# A helical minibinder against a bacterial PilZ domain

Our target was a bacterial protein containing a PilZ domain. The binding site lay across its β-strands and neighbouring loops, a surface with both aromatic and positively charged side chains.

The target sequence: MGDKGIERRLCQRFKIPGATVSYRKERLFSSKTKIDEEFCPVLDLSRGGLRFLTQKPLKFKSKIRLQLSIPGERLPLDLKGRVRWSTFNAGKSYKYQAGVQFNPYGLEKDQNVPQVLTTIIGLEQKFVGTESAADPGQTSDSGA

The starting binder, 68 residues long: MTKKQLEALTRYYKREVAASFKNFLKFEKEVGKHIATDSDRLDRSIQLKLISEGYAGYLRLKEAVKAA

Backbone model:
């Protein structure tokens, strides 16, 4: 039985309906303020990363800056990460699906500040139940 | 769609599937340095599913070119 359930909760992915992310790739020799894609749909989120849809391919291990927008929240959440994968999303309106691993949390230069983790934990607590079998956001086919 | 348009789309699918599989191999090599987490297993399965769907699309386009 052990602590496997606790470890799974720390890595648990959850969905936030309507969440989007705008991103820019970090570049050595260009302006840091240009956004590469805006309002990309977020497919899921965890404390350690997110999965989203893009029109542009992303290079493995590329440094990426993310601005996560949650419906109903006033301020976007700023995140630093690296691309884990980018894969062809055949026949869909977005050409690629991609996964990002967030940088570690802490006070160092390239780390995500601890307040970001606190915010994600709060979102996890708010939305984790929506992934269960009793998800109230399911289609109307279940009757209501 | 013309035969030339189908041929171009077929080449596009082939290129994108090949690139996706190349990226998947980089992902696998990186993950193989450590004990795989549940997140790693999920990301592996998602990538493989997308690559499989892309390859199926490529095969359908090849057949459509033959019929055009």
């Amino acid at each position: 039985m052990g602590d496997k359930g606790i470890e799974r909760r720390l890595c648990q992915r959850f969905k936030i309906p309507g969440a989007t992310v705008s991103y820019r790739k970090e570049r050595l020799f260009s302006s840091k303020t240009k956004i590469d894609e805006e309002f990309c749909p977020v497919l899921d989120l965890s404390r350690g990363g997110l999965r989203f849809l893009t029109q542009k391919p992303l290079k493995f291990k590329s440094k990426i800056r993310l601005q996560l927008s949650i419906p109903g929240e006033r301020l976007p959440l700023d995140l630093k990460g690296r691309v884990r994968w980018s894969t062809f999303n055949a026949g869909k309106s977005y050409k690629y699906q991609a996964g990002v691993q967030f940088n570690p949390y802490g006070l160092e230069k390239d780390q995500n500040v601890p307040q970001v983790l606190t915010t994600i934990i709060g979102l996890e607590q708010k939305f984790v139940g929506t992934e269960s079998a009793a998800d109230p956001g399911q289609t109307s086919d279940s009757g209501a | 769609m013309t035969k030339k348009q189908l041929e171009a789309l077929t080449r596009y699918y082939k290129r994108e599937v090949a690139a996706s599989f190349k990226n998947f191999l980089k992902f696998e090599k990186e993950v193989g340095k450590h004990i795989a987490t549940d997140s790693d297993r999920l990301d592996r399965s998602i990538q493989l599913k997308l690559i499989s769907e892309g390859y199926a699309g490529y095969l359908r386009l090849k057949e459509a070119v033959k019929a055009a």

Two binder helices faced this site. The first ran past the target's Phe88, Trp85, Phe60 and Lys61, while the second also met Trp85, along with Thr87, Arg13, Arg51 and Arg84. Each variant was compared with the working design, meaning the best one up to that point. All structures and outcomes here were predicted by computer, with no experimental test.

## 1. Aspartate 43 to serine

Changing aspartate 43 to serine, in the second helix, was predicted to be strongly deleterious. The aspartate had formed salt bridges with the target's Arg13 and Arg84, and both touched and hydrogen-bonded to Trp85. With serine, the binder could not be placed reliably, perhaps because a short, neutral side chain cannot replace those charge pairs.

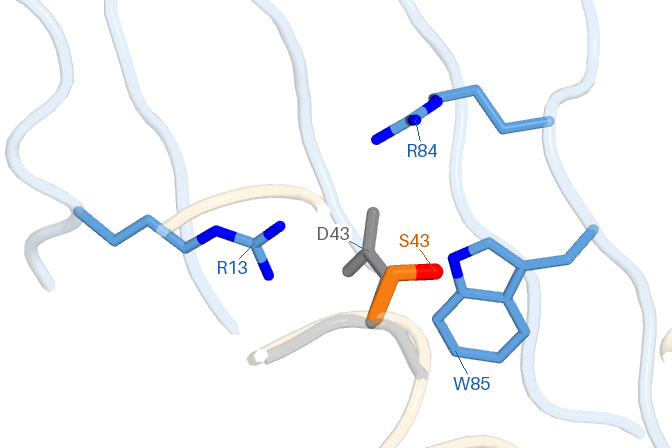
Aspartate 43 (gray) to serine (orange), overlaid on the working design's pose, with target Arg13, Arg84 and Trp85 in blue. Here and below, any dashes link polar atoms that lie close in one sampled model; some don't hold up in repeat predictions, and the text doesn't count them.

## 2. Leucine 50 to valine

Further along that helix, leucine 50 to valine underperformed badly in silico. Leucine had rested against the target's Thr87 and Gln97, whereas valine reached only Thr87. The binder's Ile51 gained a contact with Thr87, but apparently could not make up for the shorter side chain.

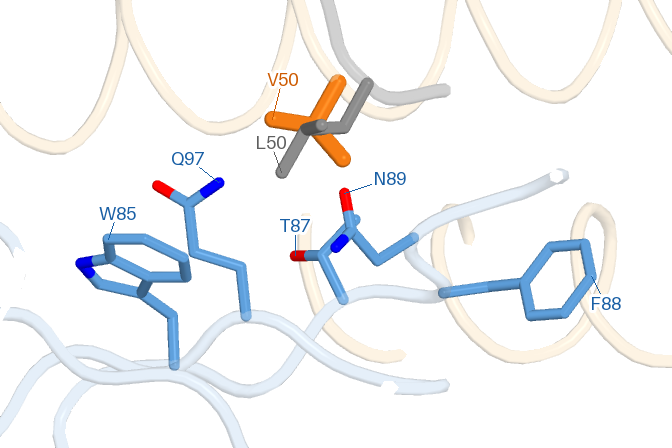
Leucine 50 to valine, with target Thr87 and Gln97.

## 3. Isoleucine 46 to glutamine

Isoleucine 46 to glutamine, also in the second helix, was predicted to be highly deleterious. Isoleucine had nestled against the target's Trp85 and Arg51, and the variant had no dependable binding orientation. A polar amide may be a poor substitute for hydrocarbon beside the tryptophan ring.

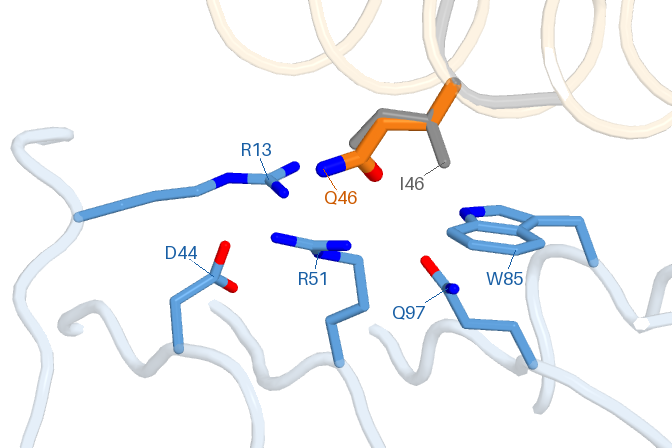
Isoleucine 46 to glutamine, overlaid on the earlier pose, with target Arg51 and Trp85.

## 4. Phenylalanine 27 to tyrosine

In the first helix, phenylalanine 27 to tyrosine underperformed by a wide margin in silico. Phenylalanine had leaned on the target's Trp85, and adding just a hydroxyl left the complex uncertain. Possibly that group lacked room or a hydrogen-bond partner.

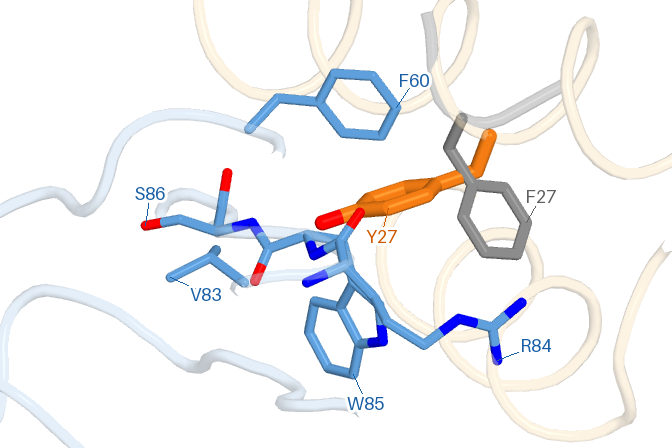
Phenylalanine 27 to tyrosine, overlaid on the earlier pose, with target Phe60, Arg84 and Trp85.

## 5. Phenylalanine 27 to glutamine

The prediction for phenylalanine 27 to glutamine was strongly deleterious too. The ring that had met the target's Trp85 was gone, and no convincing arrangement emerged. Together with tyrosine, this suggested a need for a nonpolar ring here.

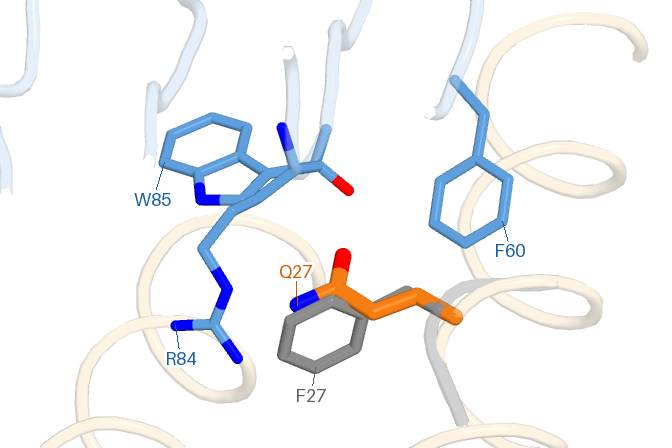
Phenylalanine 27 to glutamine, overlaid on the earlier pose, with target Phe60, Arg84 and Trp85.

## 6. Isoleucine 46 to glutamate

Back in the second helix, isoleucine 46 to glutamate greatly underperformed in silico. You might expect an acid to pair with the target's Arg51, but the binder's placement became unreliable. Isoleucine had also covered Trp85, and burying a charge there was probably costly.

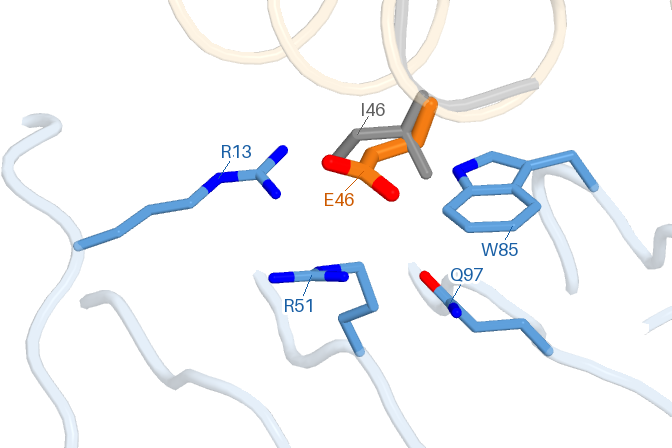
Isoleucine 46 to glutamate, overlaid on the earlier pose, with target Arg51 and Trp85.

## 7. Isoleucine 46 to asparagine

Isoleucine 46 to asparagine was predicted to be severely deleterious. Like the other polar replacements, it gave no trustworthy complex, which pointed to hydrophobic contact with the target's Trp85 and Arg51 as this position's job.

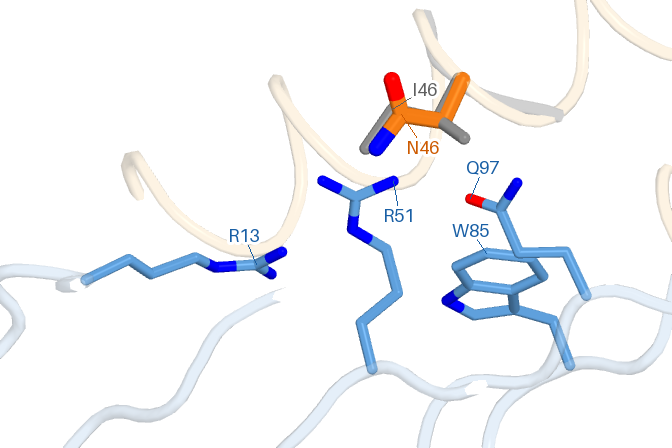
Isoleucine 46 to asparagine, overlaid on the earlier pose, with target Arg51 and Trp85.

## 8. Glutamate 16 to tyrosine

Glutamate 16 to tyrosine, in the first helix, underperformed heavily in silico. Both side chains touched the target's Phe88 and Tyr96, but only glutamate hydrogen-bonded to Tyr96. Even among aromatic neighbours, that bond seemed worth more than another ring.

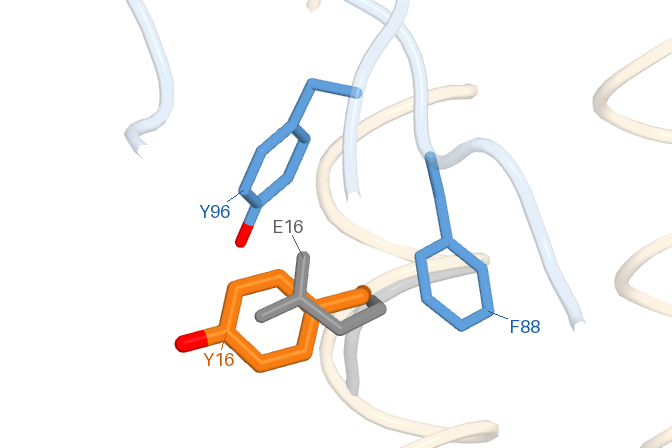
Glutamate 16 to tyrosine, with target Phe88 and Tyr96.

## 9. Leucine 50 to glutamate

Changing leucine 50 to glutamate was predicted to be strongly deleterious. A charge replaced the hydrocarbon that had met the target's Thr87 and Gln97, and the binding geometry was left in doubt. Considering valine as well, the position appeared to need both reach and nonpolar character.

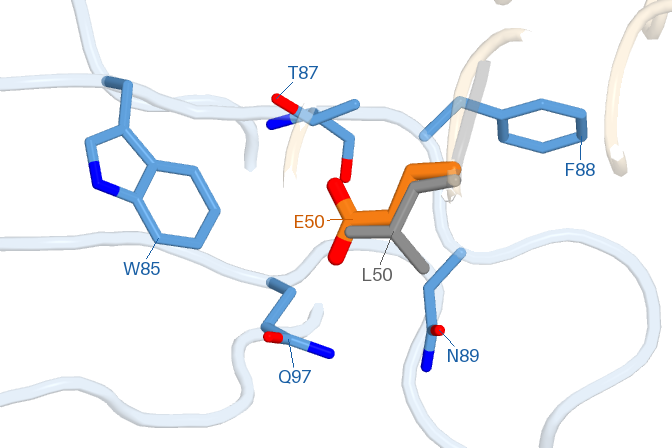
Leucine 50 to glutamate, overlaid on the earlier pose, with target Thr87 and Gln97.

## 10. Serine 39 to aspartate

Serine 39 to aspartate, early in the second helix, outperformed the starting sequence in silico. Serine's hydrogen bond to the target's Arg13 gave way to salt bridges with Arg13 and Arg84. A negative charge plausibly suited this positive patch, and the variant became the working design.

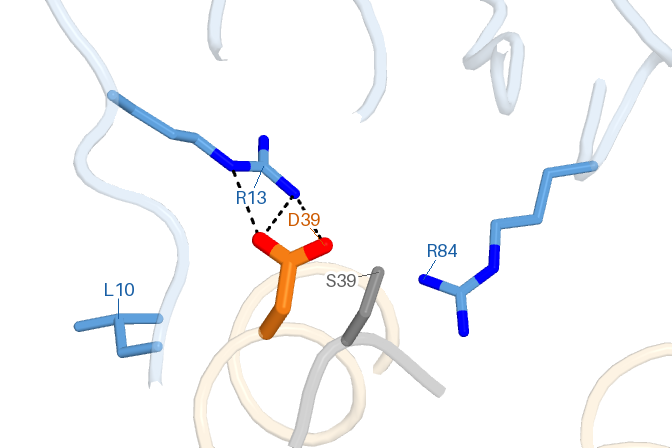
Serine 39 to aspartate, with target Arg13 and Arg84.

## 11. Leucine 42 to isoleucine

One helical turn along, leucine 42 to isoleucine was predicted to be neutral. Either isomer lay against the target's Arg13, offering much the same chemistry, and leucine stayed.

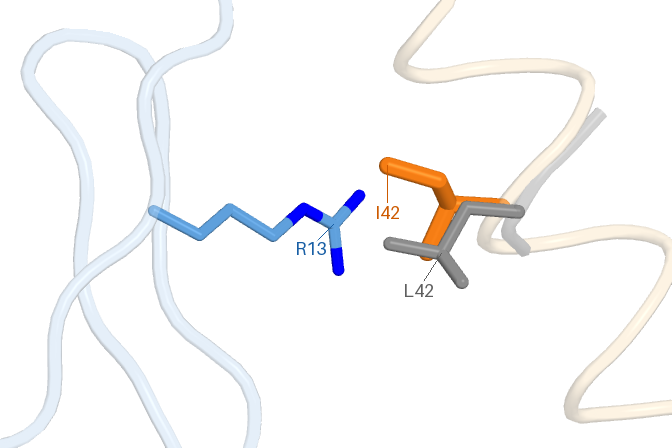
Leucine 42 to isoleucine, with target Arg13.

## 12. Aspartate 39 to glutamine

Aspartate 39 to glutamine underperformed in silico. Glutamine touched the target's Cys11 and hydrogen-bonded to Arg13, but gave up the salt bridges to Arg13 and Arg84. That supported the idea that charge mattered here.

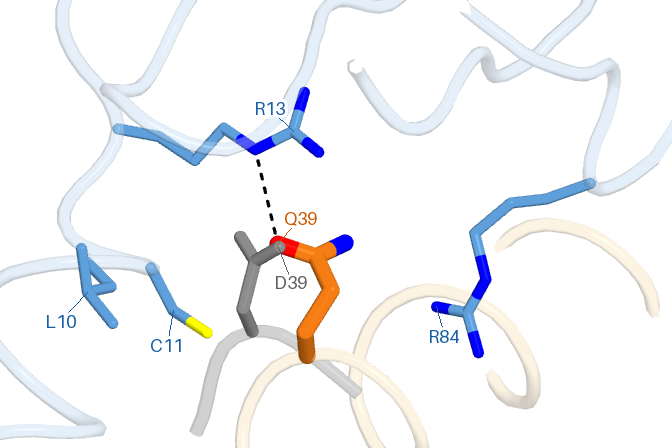
Aspartate 39 to glutamine, with target Cys11, Arg13 and Arg84.

## 13. Leucine 42 to glutamate

Changing leucine 42 to glutamate was predicted to be beneficial. Where leucine had touched the target's Arg13, glutamate lay along Arg51 and formed a salt bridge with it, probably improving the charge match with the arginine patch. Glu42 joined Asp39 in the working design.

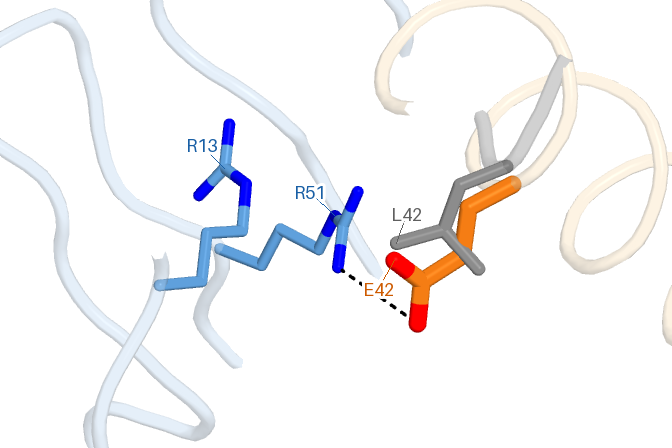
Leucine 42 to glutamate, with target Arg13 and Arg51.

## 14. Lysine 26 to leucine

In the first helix, lysine 26 to leucine came out neutral in silico. Both residues contacted the target's Phe60, so lysine's hydrocarbon stem may already have supplied what leucine offered. Lysine was retained.

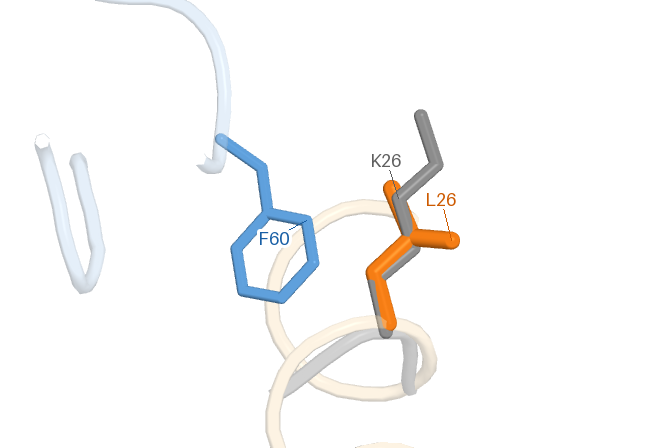
Lysine 26 to leucine, with target Phe60.

## 15. Glutamate 30 to alanine

A turn further on, glutamate 30 to alanine was predicted to be highly deleterious. Glutamate had rested against the target's Phe60 and Lys61, forming a salt bridge with the lysine. Alanine left no well-defined complex, presumably because it lacked the reach and the charge.

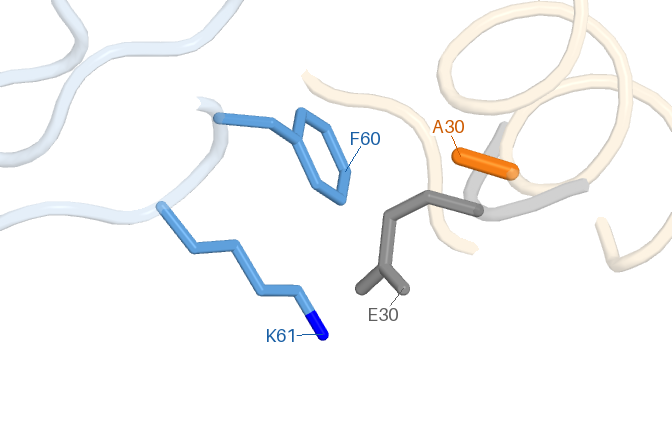
Glutamate 30 to alanine, overlaid on the earlier pose, with target Phe60 and Lys61.

## 16. Phenylalanine 27 to tyrosine

With Asp39 and Glu42 now in the binder, phenylalanine 27 to tyrosine again underperformed badly in silico. Phenylalanine here touched the target's Arg84 as well as Trp85, while the tyrosine variant could not be positioned with any certainty. The added acids apparently did not make the hydroxyl tolerable.

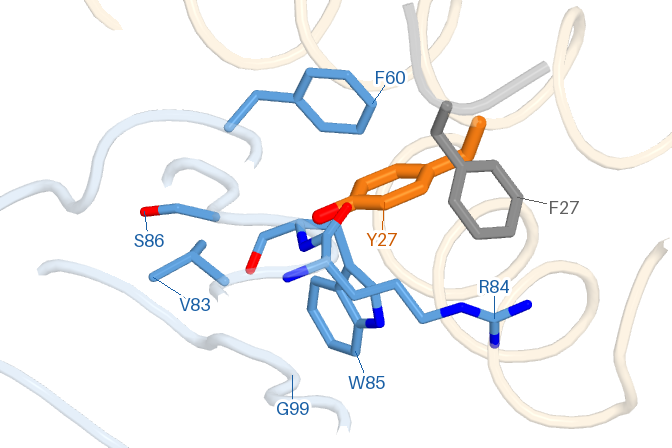
Phenylalanine 27 to tyrosine, overlaid on the earlier pose, with target Arg84 and Trp85.

## 17. Aspartate 39 to glutamate

Aspartate 39 to glutamate was predicted to be neutral, and was not kept. The longer acid lay against the target's Arg13, retained that salt bridge and hydrogen-bonded to target Ser46. Its bridge to Arg84 disappeared, as did the one between binder Glu42 and target Arg51. Negative charge thus seemed more important than the exact pairing.

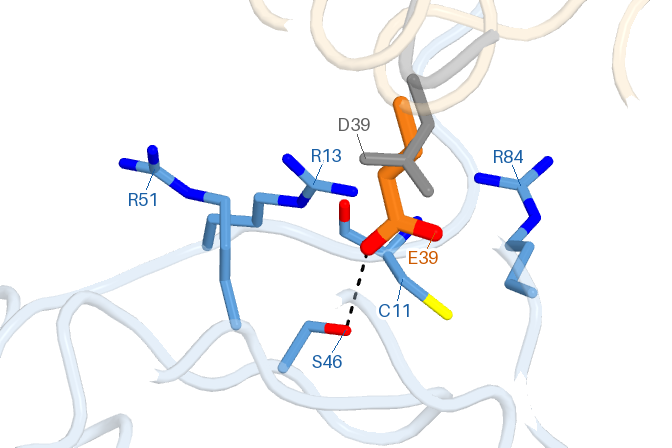
Aspartate 39 to glutamate, with target Arg13, Ser46, Arg51 and Arg84.

## 18. Aspartate 43 to serine

Repeated on the more acidic working design, aspartate 43 to serine greatly underperformed in silico. The aspartate now bridged the target's Arg51 and Arg84 and hydrogen-bonded to Trp85, whereas serine merely touched Trp85. The neighbouring acids appeared unable to take over its role.

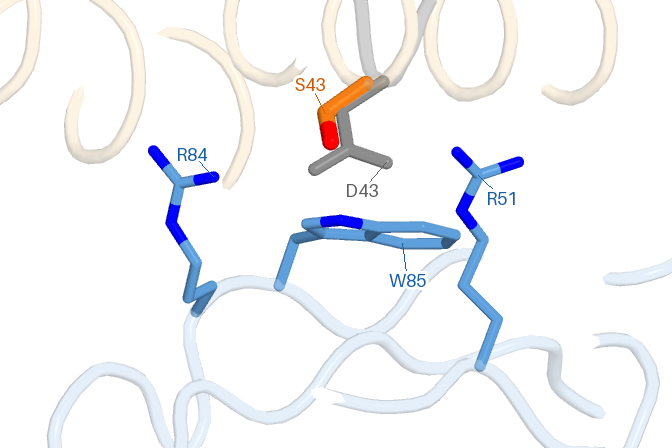
Aspartate 43 to serine, with target Arg51, Arg84 and Trp85.

## 19. Asparagine 23 to glutamine

For asparagine 23 to glutamine, in the first helix, the prediction was neutral. Asparagine had only grazed the target's Ser86, while glutamine hydrogen-bonded to the backbone of target Leu58 and Phe60. Elsewhere, target Arg13 gained a backbone hydrogen bond with binder Asp39 and a contact with binder Glu42, which lost its salt bridge to target Arg51. Gains and losses may have cancelled, and asparagine stayed.

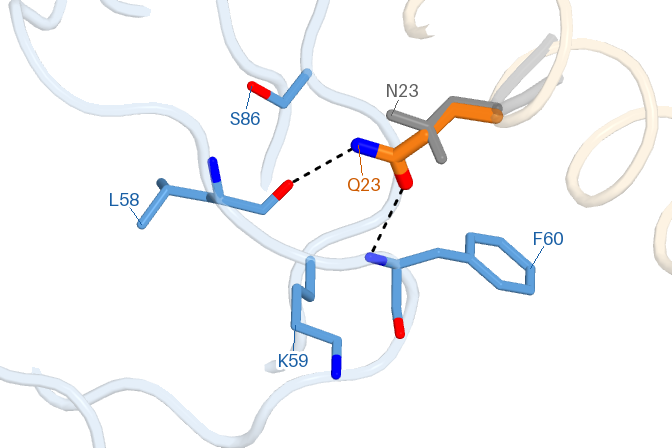
Asparagine 23 to glutamine, with target Leu58, Phe60 and Ser86.

## What the predictions favored

The best design carried two changes, serine 39 to aspartate and leucine 42 to glutamate. It far outperformed the start in silico, and its interface was predicted with confidence.

Its sequence: MTKKQLEALTRYYKREVAASFKNFLKFEKEVGKHIATDDDREDRSIQLKLISEGYAGYLRLKEAVKAA

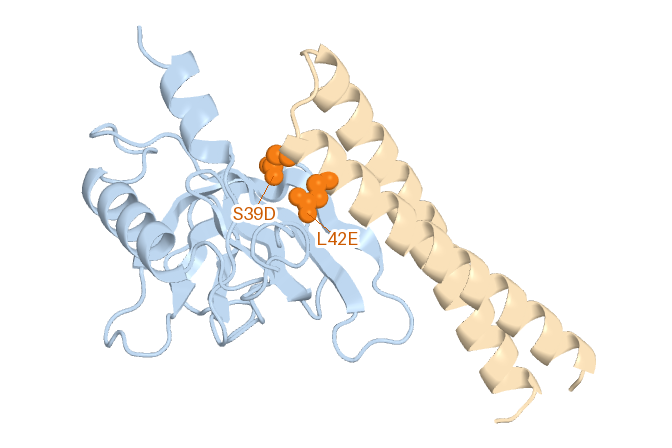
The final complex, with the target pale blue, the binder pale orange, and binder Asp39 and Glu42 as orange spheres.

So what did this target want? The predictions favored a nonpolar centre, with binder Phe27 and Ile46 against target Trp85, and binder Leu50 reaching target Thr87 and Gln97. The binder's Tyr12, Tyr13 and Val17 surrounded target Phe88, although they were never varied.

Around that centre, the predictions favored acids on the binder. Asp43, Glu42 and either acid at position 39 faced the target's arginines, Glu30 paired with target Lys61, and Glu16 hydrogen-bonded to target Tyr96. Binder positions 23 and 26 each tolerated the one replacement tried.

The changes to avoid, by these predictions, were polar side chains at binder positions 27, 46 and 50, a shorter one at 50, and loss of the acid at 16, 30, 39 or 43. Added negative charge helped beside the target's arginines, provided the hydrophobic contacts in the centre stayed intact.